Student: What surrounds the lone tyrosine at this site on the target, a G domain-containing protein from Gammaproteobacteria?

Target: MSDIIALKGRGNSGKTQTIKAVFKNLKIKYPSAKITILEPNTTEIKIIIDINGIKVGLESQGDPNSRLKQSLSDFSNAKCDIIICATRTSGMTVQWVNSYSSQYNITFLQQSYVLKNSQSATNIKTANHIISVAGL

Starting nanobody: QVQLQESGGGSVQAGGSLRLSCVASGSISSFPRMDWYRQAPGKQRELVAGISRSGLRIYGDFVKGRFTISRDNAKNTVYLQMDSLKPEDTAVYYCAALLVRGTEEPEYYWGHGTQVTVSS

A model of the two together, with the target as the first chain:
């Protein structure tokens, strides 16, 4: 069974940094994983991590005018077993993720909005939660 | 509180097979991940195999196709089939279950371990 874990939240709630923390923590946990960077030279990430043949797609952009729609298609076409992405709290980004419900079991997790001096710790905690829900 | 009970350990000659079992006190379908780890004297615990709720399987690099993790949700049991055993596989094997509640940090629960000894 393939899974999408979508982190929903307001703009500027730290979703990009949380998805980057997922990537960092997966590299630490699985140091032999093979990494394919699909969009180099950006402050966002779009990558596929191969852990023992398990393909995990990560996309940090989750806004309506972002590449999210294209990234979901790219990860599905690449046969990713797990897709980890971000969305807004409602609207088109959520609808795009839900359109994959025939192919993927979809779980939405909420990104908490906290003060800036608490964002780093919250983002790491949320990243560990995402990894656990994904079974990674 | 999750309770895990391993069984199936023992002594075997190199090239032999063993099947480990881990029975959980709760429904194993609710855990995102169940794993087998091993620890030889003087070494750190290392992942042998893990199985996710969705059935995705991850193996340590040293396994090289010799071991197979599986589960039976109706029996709340996770298995490790170990074939082509080597003396280097001698260790205590631990079952572990990952628990995630709400937004809390993930927490591993561990069994007491079962000894596997492989003689040359």
């Amino acid at each position: 069974m393939s899974d999408i874990i979508a982190l929903k939240g307001r703009g500027n709630s730290g979703k990009t940094q949380t998805i980057k923390a997922v990537f960092k923590n997966l590299k630490i946990k699985y140091p032999s994983a093979k990494i394919t960077i699909l969009e180099p030279n950006t402050t966002e990430i779009k990558i596929i991590i191969d852990i023992n043949g398990i393909k995990v797609g990560l996309e940090s952009q989750g806004d309506p005018n972002s590449r999210l729609k294209q990234s979901l298609s790219d990860f599905s076409n690449a046969k990713c077993d797990i897709i980890i992405c971000a969305t807004r709290t409602s609207g088109m980004t959520v609808q795009w993720v839900n359109s994959y419900s025939s192919q993927y079991n979809i779980t939405f997790l909420q990104q908490s909005y906290v003060l800036k001096n608490s964002q780093s710790a919250t983002n790491i905690k949320t990243a560990n939660h995402i990894i656990s829900v994904a079974g990674l | 509180q999750v309770q895990l009970q391993e069984s199936g350990g023992g002594s075997v000659q190199a090239g032999g097979s063993l099947r480990l079992s881990c029975v959980a006190s709760g429904s194993i379908s609710s855990f995102p991940r169940m794993d087998w780890y091993r620890q030889a004297p003087g070494k750190q615990r290392e992942l042998v195999a893990g199985i996710s709720r969705s059935g995705l399987r991850i193996y340590g690099d040293f396994v090289k196709g010799r071991f197979t993790i599986s589960r039976d949700n109706a029996k709340n049991t996770v298995y490790l089939q170990m074939d082509s055993l080597k003396p280097e596989d001698t260790a205590v094997y631990y079952c572990a279950a990952l628990l995630v509640r709400g937004t809390e940090e993930p927490e591993y629960y561990w069994g007491h371990g079962t000894q596997v000894t492989v003689s040359s």

Tutor: Numbering each chain sequentially, that is the target's Tyr30, in a loop near its strand isoleucines and C-terminal helix. All structures and binding effects here are computed, not measured.

Student: What does S54W do, in the binder's CDR2?

Tutor: Ser54 only grazes the target's Met1 and Asp3. Tryptophan is predicted to weaken binding greatly. No reliable pose emerges, so crowding by the ring is only a guess.

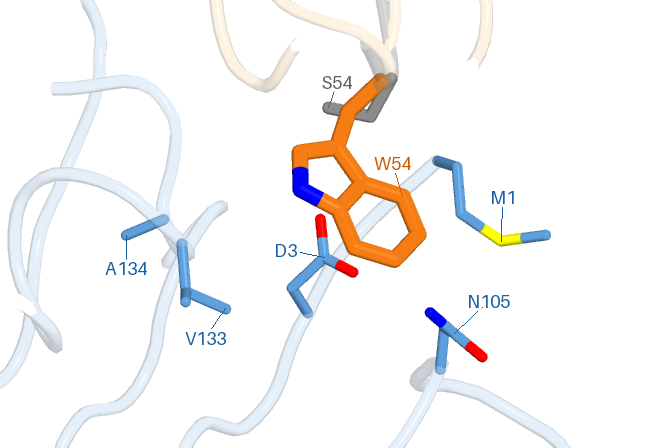
S54W overlaid on the earlier pose near Met1 and Asp3, with the old side chain gray, the new one orange and target residues blue. Here and below, any dashes link polar atoms that lie close in one sampled model; the text goes by what most predictions agree on, which may be fewer bonds.

Student: And I58Q+V100E+E104Y?

Tutor: Ile58 rests on the target's Tyr30 and Ile54, Val100 rests on its His129 and Ser132, and Glu104 brushes His129. Predicted affinity falls sharply, with no dependable pose. Making two hydrophobic contacts polar may be costly, but no single change can be blamed.

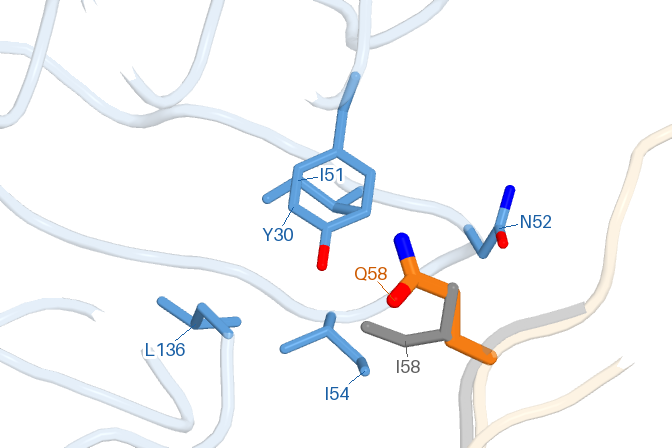
I58Q overlaid on the earlier pose near the target's Tyr30, Ile51 and Ile54.

Student: What about S54G?

Tutor: This removes the serine side chain beside the target's Met1 and Asp3. It is expected to hurt badly, and the pose is uncertain. Such faint contacts don't explain the loss, though glycine might loosen the loop.

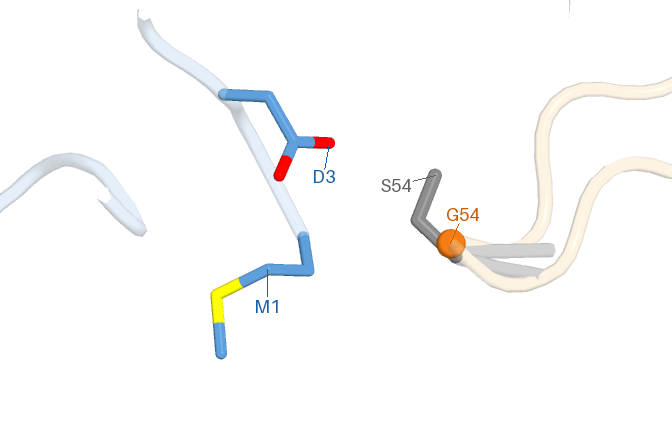
S54G overlaid on the earlier pose beside the target's Met1 and Asp3.

Student: And S54R?

Tutor: Replacing the same lightly touching serine with arginine is predicted to strengthen binding. Arg54 forms a salt bridge with the target's Asp3 and a hydrogen bond to its Asn105, packing against both. A long, flexible, positive side chain probably suits these acidic and polar partners. This variant becomes the baseline.

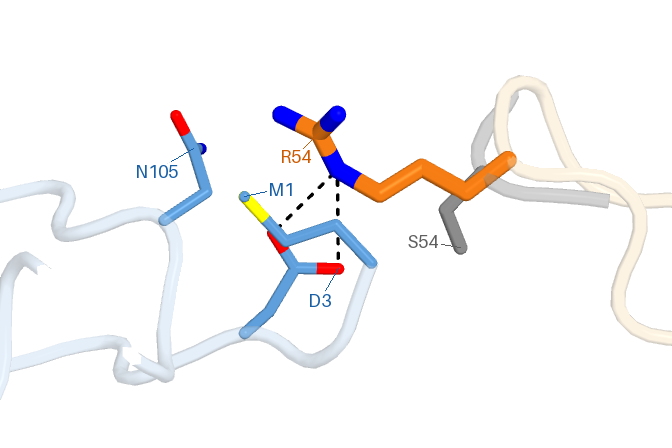
S54R with the target's Met1, Asp3 and Asn105.

Student: How does L56F compare with that?

Tutor: Leu56, also in CDR2, lies against the target's Ile54 and Ile82. Predicted affinity holds steady. Phenylalanine keeps both and adds Asp81, apparently trading one adequate hydrophobic group for another. The baseline keeps leucine.

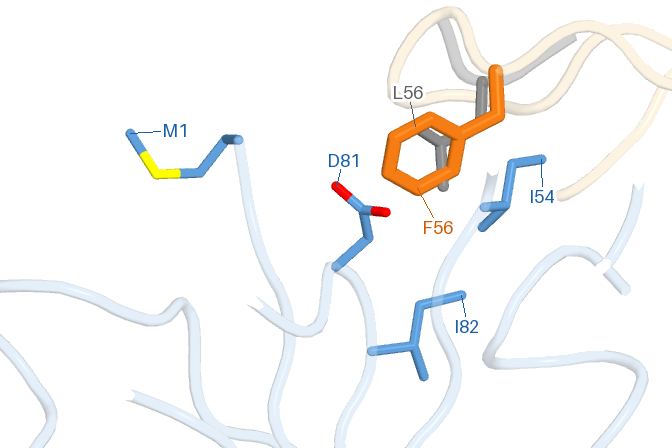
L56F with the target's Ile54, Asp81 and Ile82.

Student: What happens with L98Q, in CDR3?

Tutor: Leu98 packs against the target's Ser132. The change is expected to help, and it joins the baseline. Gln98 itself barely reaches the target's Lys29 and Ser132. Elsewhere, the binder's Pro32 meets Ser132, its Glu104 meets Ile124, and its Thr103 gains a backbone hydrogen bond to Asn128, while Leu56 and Ile58 lose some packing. Glutamine may suit these polar surroundings and let CDR3 settle differently.

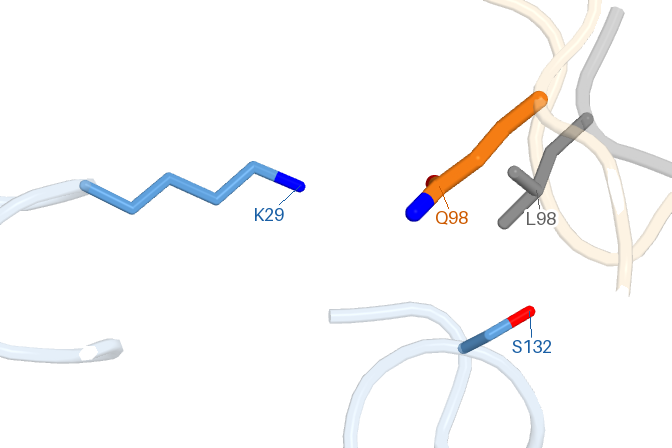
L98Q with the target's Lys29 and Ser132.

Student: And V100I?

Tutor: Val100 now only skims the target's His129 and Ser132. The change leaves predicted binding much the same. Isoleucine skims them too, so its extra carbon seems to add little, and valine stays.

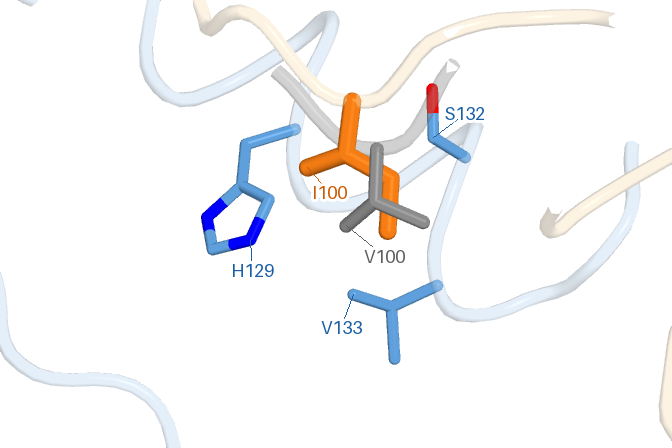
V100I with the target's His129, Ser132 and Val133.

Student: What does L56T do?

Tutor: In this baseline, Leu56 leans on the target's Ile54. Predicted affinity falls, so the change is dropped. Threonine keeps that contact and the binder's Arg54 picks up Met1, so lost contacts don't account for it. A smaller, more polar side chain probably covers the hydrophobic patch less well.

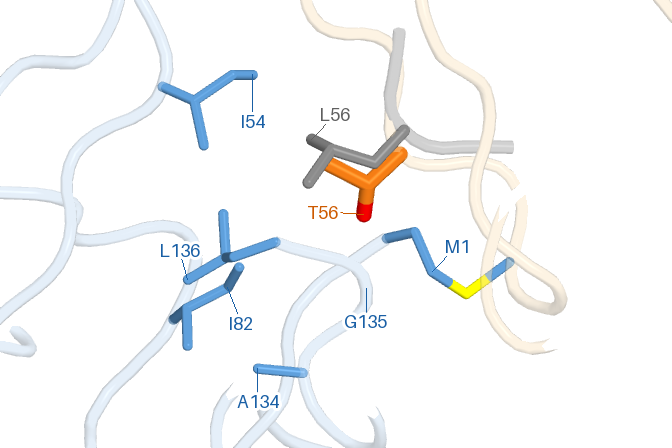
L56T with the target's Met1, Ile54 and Ile82.

Student: And L56F, with Gln98 present?

Tutor: Again it replaces a leucine resting on the target's Ile54, and it is expected to make little difference. The ring adds the target's Asp81 and Ile82, and the binder's Ile58 regains packing on the strand isoleucines. More contacts need not mean higher predicted affinity, and the baseline stands.

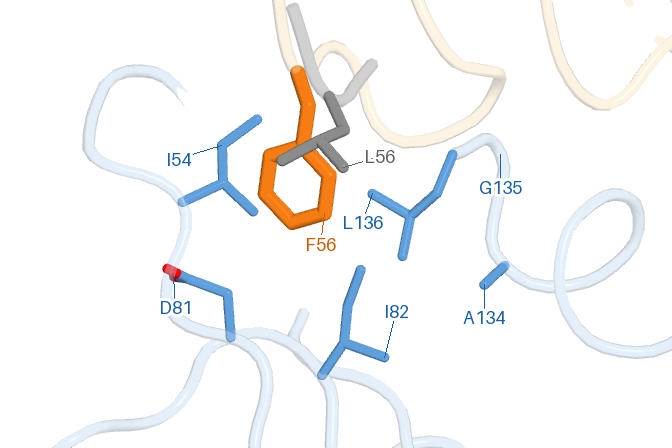
L56F with the target's Ile54, Asp81 and Ile82.

Student: What about L56W+V100I+G102M?

Tutor: Leu56 sits on the target's Ile54, Val100 grazes its His129 and Ser132, and Gly102 grazes its Lys125 and His129. Together these changes are predicted to strengthen binding, and all enter the baseline. Trp56 spans the target's Ile54, Asp81 and Ile82, Ile100 packs against Ser132, and Met102 lies along Lys125, Thr126 and His129. Larger side chains plausibly bury more surface. V100I alone is neutral in the predictions, which points toward the other two without separating them.

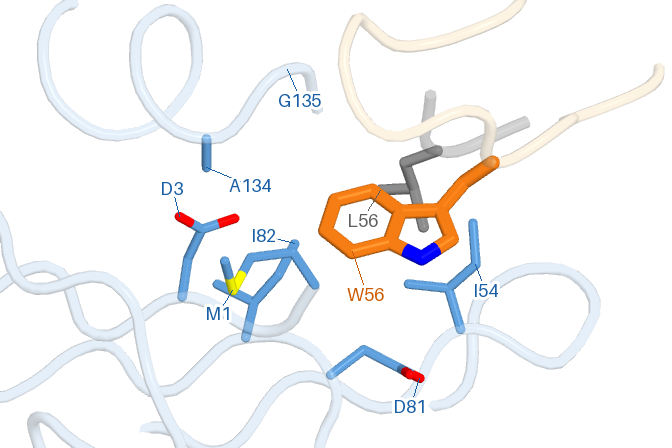
L56W with the target's Ile54, Asp81 and Ile82.

Student: How does R54G fare?

Tutor: Arg54 pairs with the target's Asp3 and packs against its Met1 and Asn105. Predicted affinity falls steeply. The pose shifts, with Gly54 making backbone hydrogen bonds to the target's first three residues, while the binder's Arg33 loses its bonds to Tyr30 and Leu136. The salt bridge probably helps hold the binder in register, so Arg54 stays.

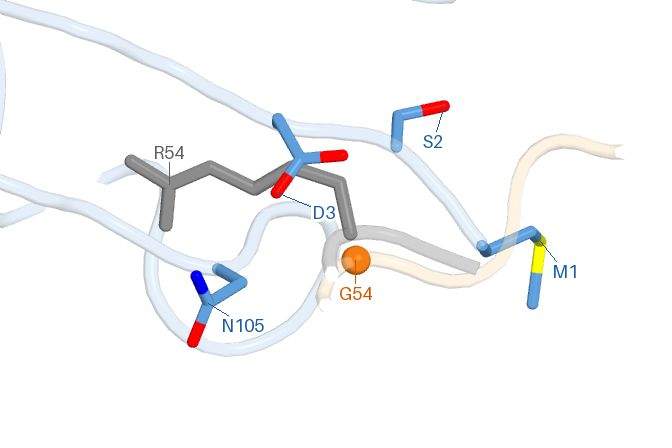
R54G, with the old binder overlaid on the new pose near the target's Met1, Ser2, Asp3 and Asn105.

Student: And R33I, in CDR1?

Tutor: Arg33 hydrogen-bonds to the target's Tyr30 and the backbone of Gly135 and Leu136, though it sits near the like-charged Lys29. The change is expected to hurt severely, and no trustworthy pose results. Isoleucine's side chain cannot make those bonds, which likely outweigh any repulsion.

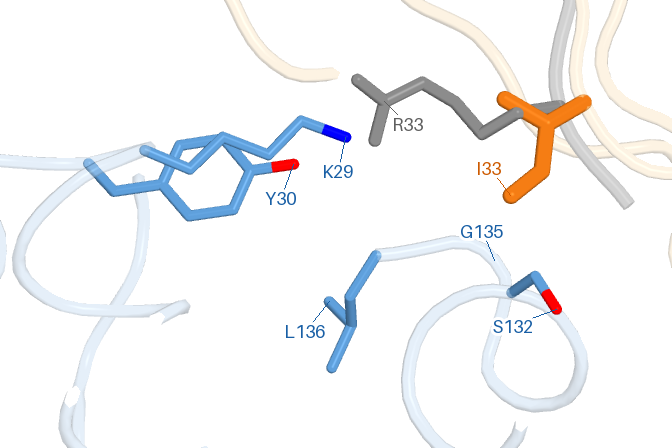
R33I overlaid on the earlier pose near the target's Lys29, Tyr30, Gly135 and Leu136.

Student: What about R33Y?

Tutor: It replaces that same arginine, bonded to the target's Tyr30 and chain end. This too is predicted to weaken binding greatly, with no convincing pose. One hydroxyl on a rigid ring presumably cannot match arginine's several donors. The baseline keeps Arg33.

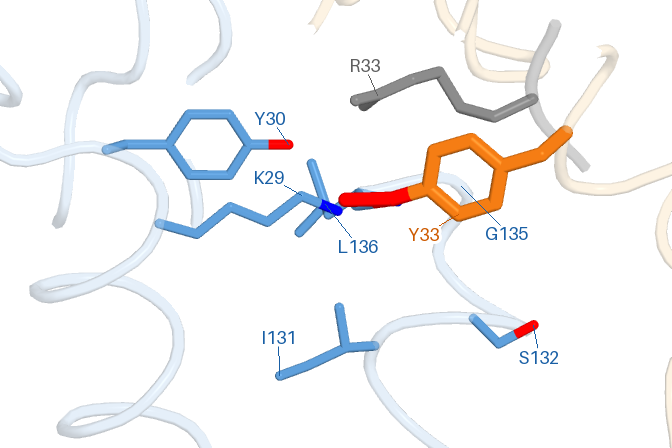
R33Y with the target's Lys29, Tyr30, Gly135 and Leu136.

Student: And T103S?

Tutor: Thr103 makes a backbone hydrogen bond to the target's Asn128. Predicted affinity is essentially unchanged. Serine keeps the bond, which presumably needs no particular side chain. Other contacts are both gained and lost, and threonine stays.

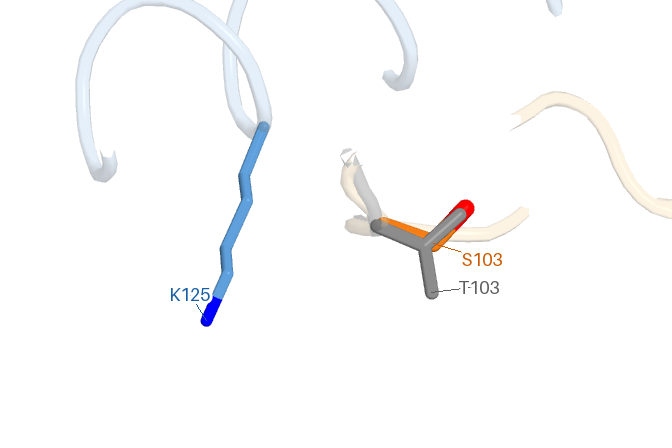
T103S beside the target's Lys125.

Student: What does E104N do?

Tutor: Glu104 packs against the target's Lys125 and makes a backbone hydrogen bond to its Asn128. The change is expected neither to help nor to hurt. Asparagine preserves both contacts, suggesting that the negative charge contributes little. It is not carried forward.

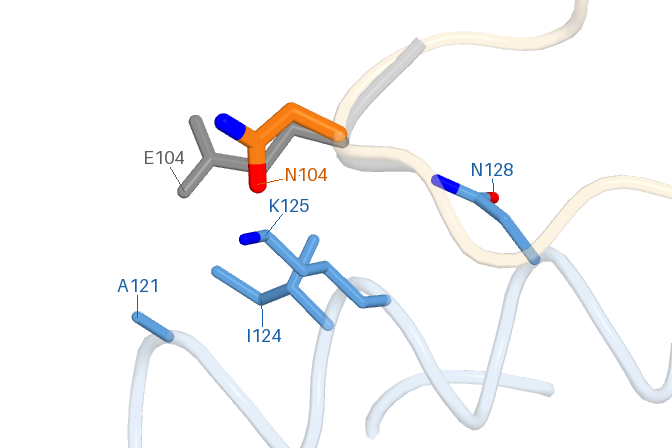
E104N with the target's Ile124, Lys125 and Asn128.

Student: And I58L?

Tutor: Ile58 nestles against the target's Tyr30, Ile51 and Ile54. Predicted binding stays about level. Leucine keeps the first two and exchanges Ile54 for Asn52, so either branched hydrophobic side chain seems to fit. The baseline keeps isoleucine.

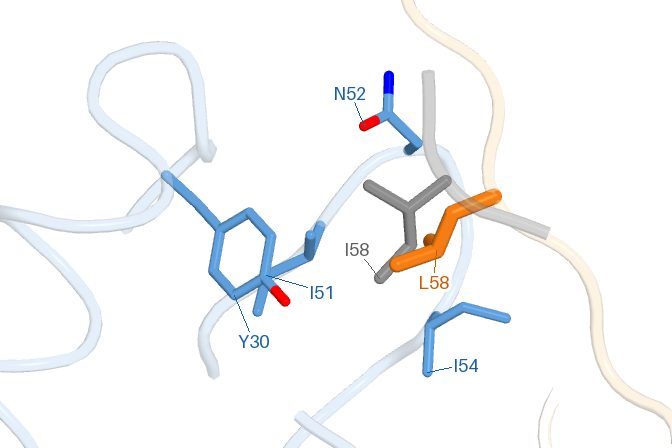
I58L with the target's Tyr30, Ile51, Asn52 and Ile54.

Student: Which design comes out best overall?

Tutor: The one carrying S54R+L56W+L98Q+V100I+G102M. Its modelled interface is confident, and its predicted affinity is far above that of the start.

Final nanobody: QVQLQESGGGSVQAGGSLRLSCVASGSISSFPRMDWYRQAPGKQRELVAGISRRGWRIYGDFVKGRFTISRDNAKNTVYLQMDSLKPEDTAVYYCAAQLIRMTEEPEYYWGHGTQVTVSS

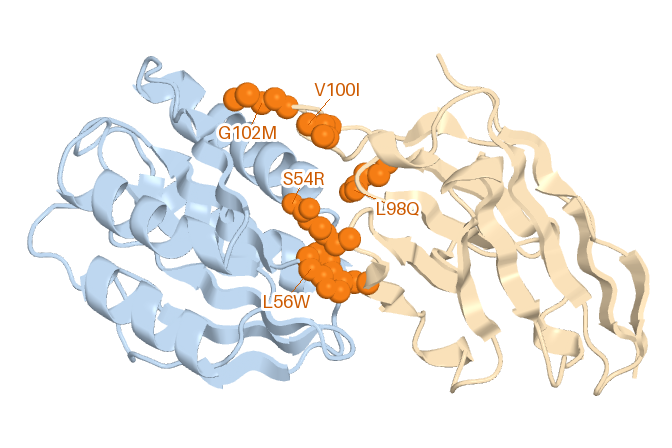
The final complex, with the target pale blue, the binder pale orange and side chains that differ from the start as orange spheres.

Student: So what does this target want from a binder?

Tutor: The predictions favor two arginines: binder position 33 for the target's Tyr30 and C-terminal backbone, and position 54 for its Asp3 and Asn105. Between them, they favor sizeable hydrophobic side chains at binder positions 56 and 58, covering the target's strand isoleucines. Along the helix, they favor glutamine at binder position 98, and Met102 with Ile100, though those two are supported only in combination with Trp56. Binder positions 103 and 104 bond through the backbone and tolerate the polar replacements tried.

They argue against isoleucine or tyrosine at binder position 33, glycine or tryptophan at 54, threonine at 56, and the combination I58Q+V100E+E104Y.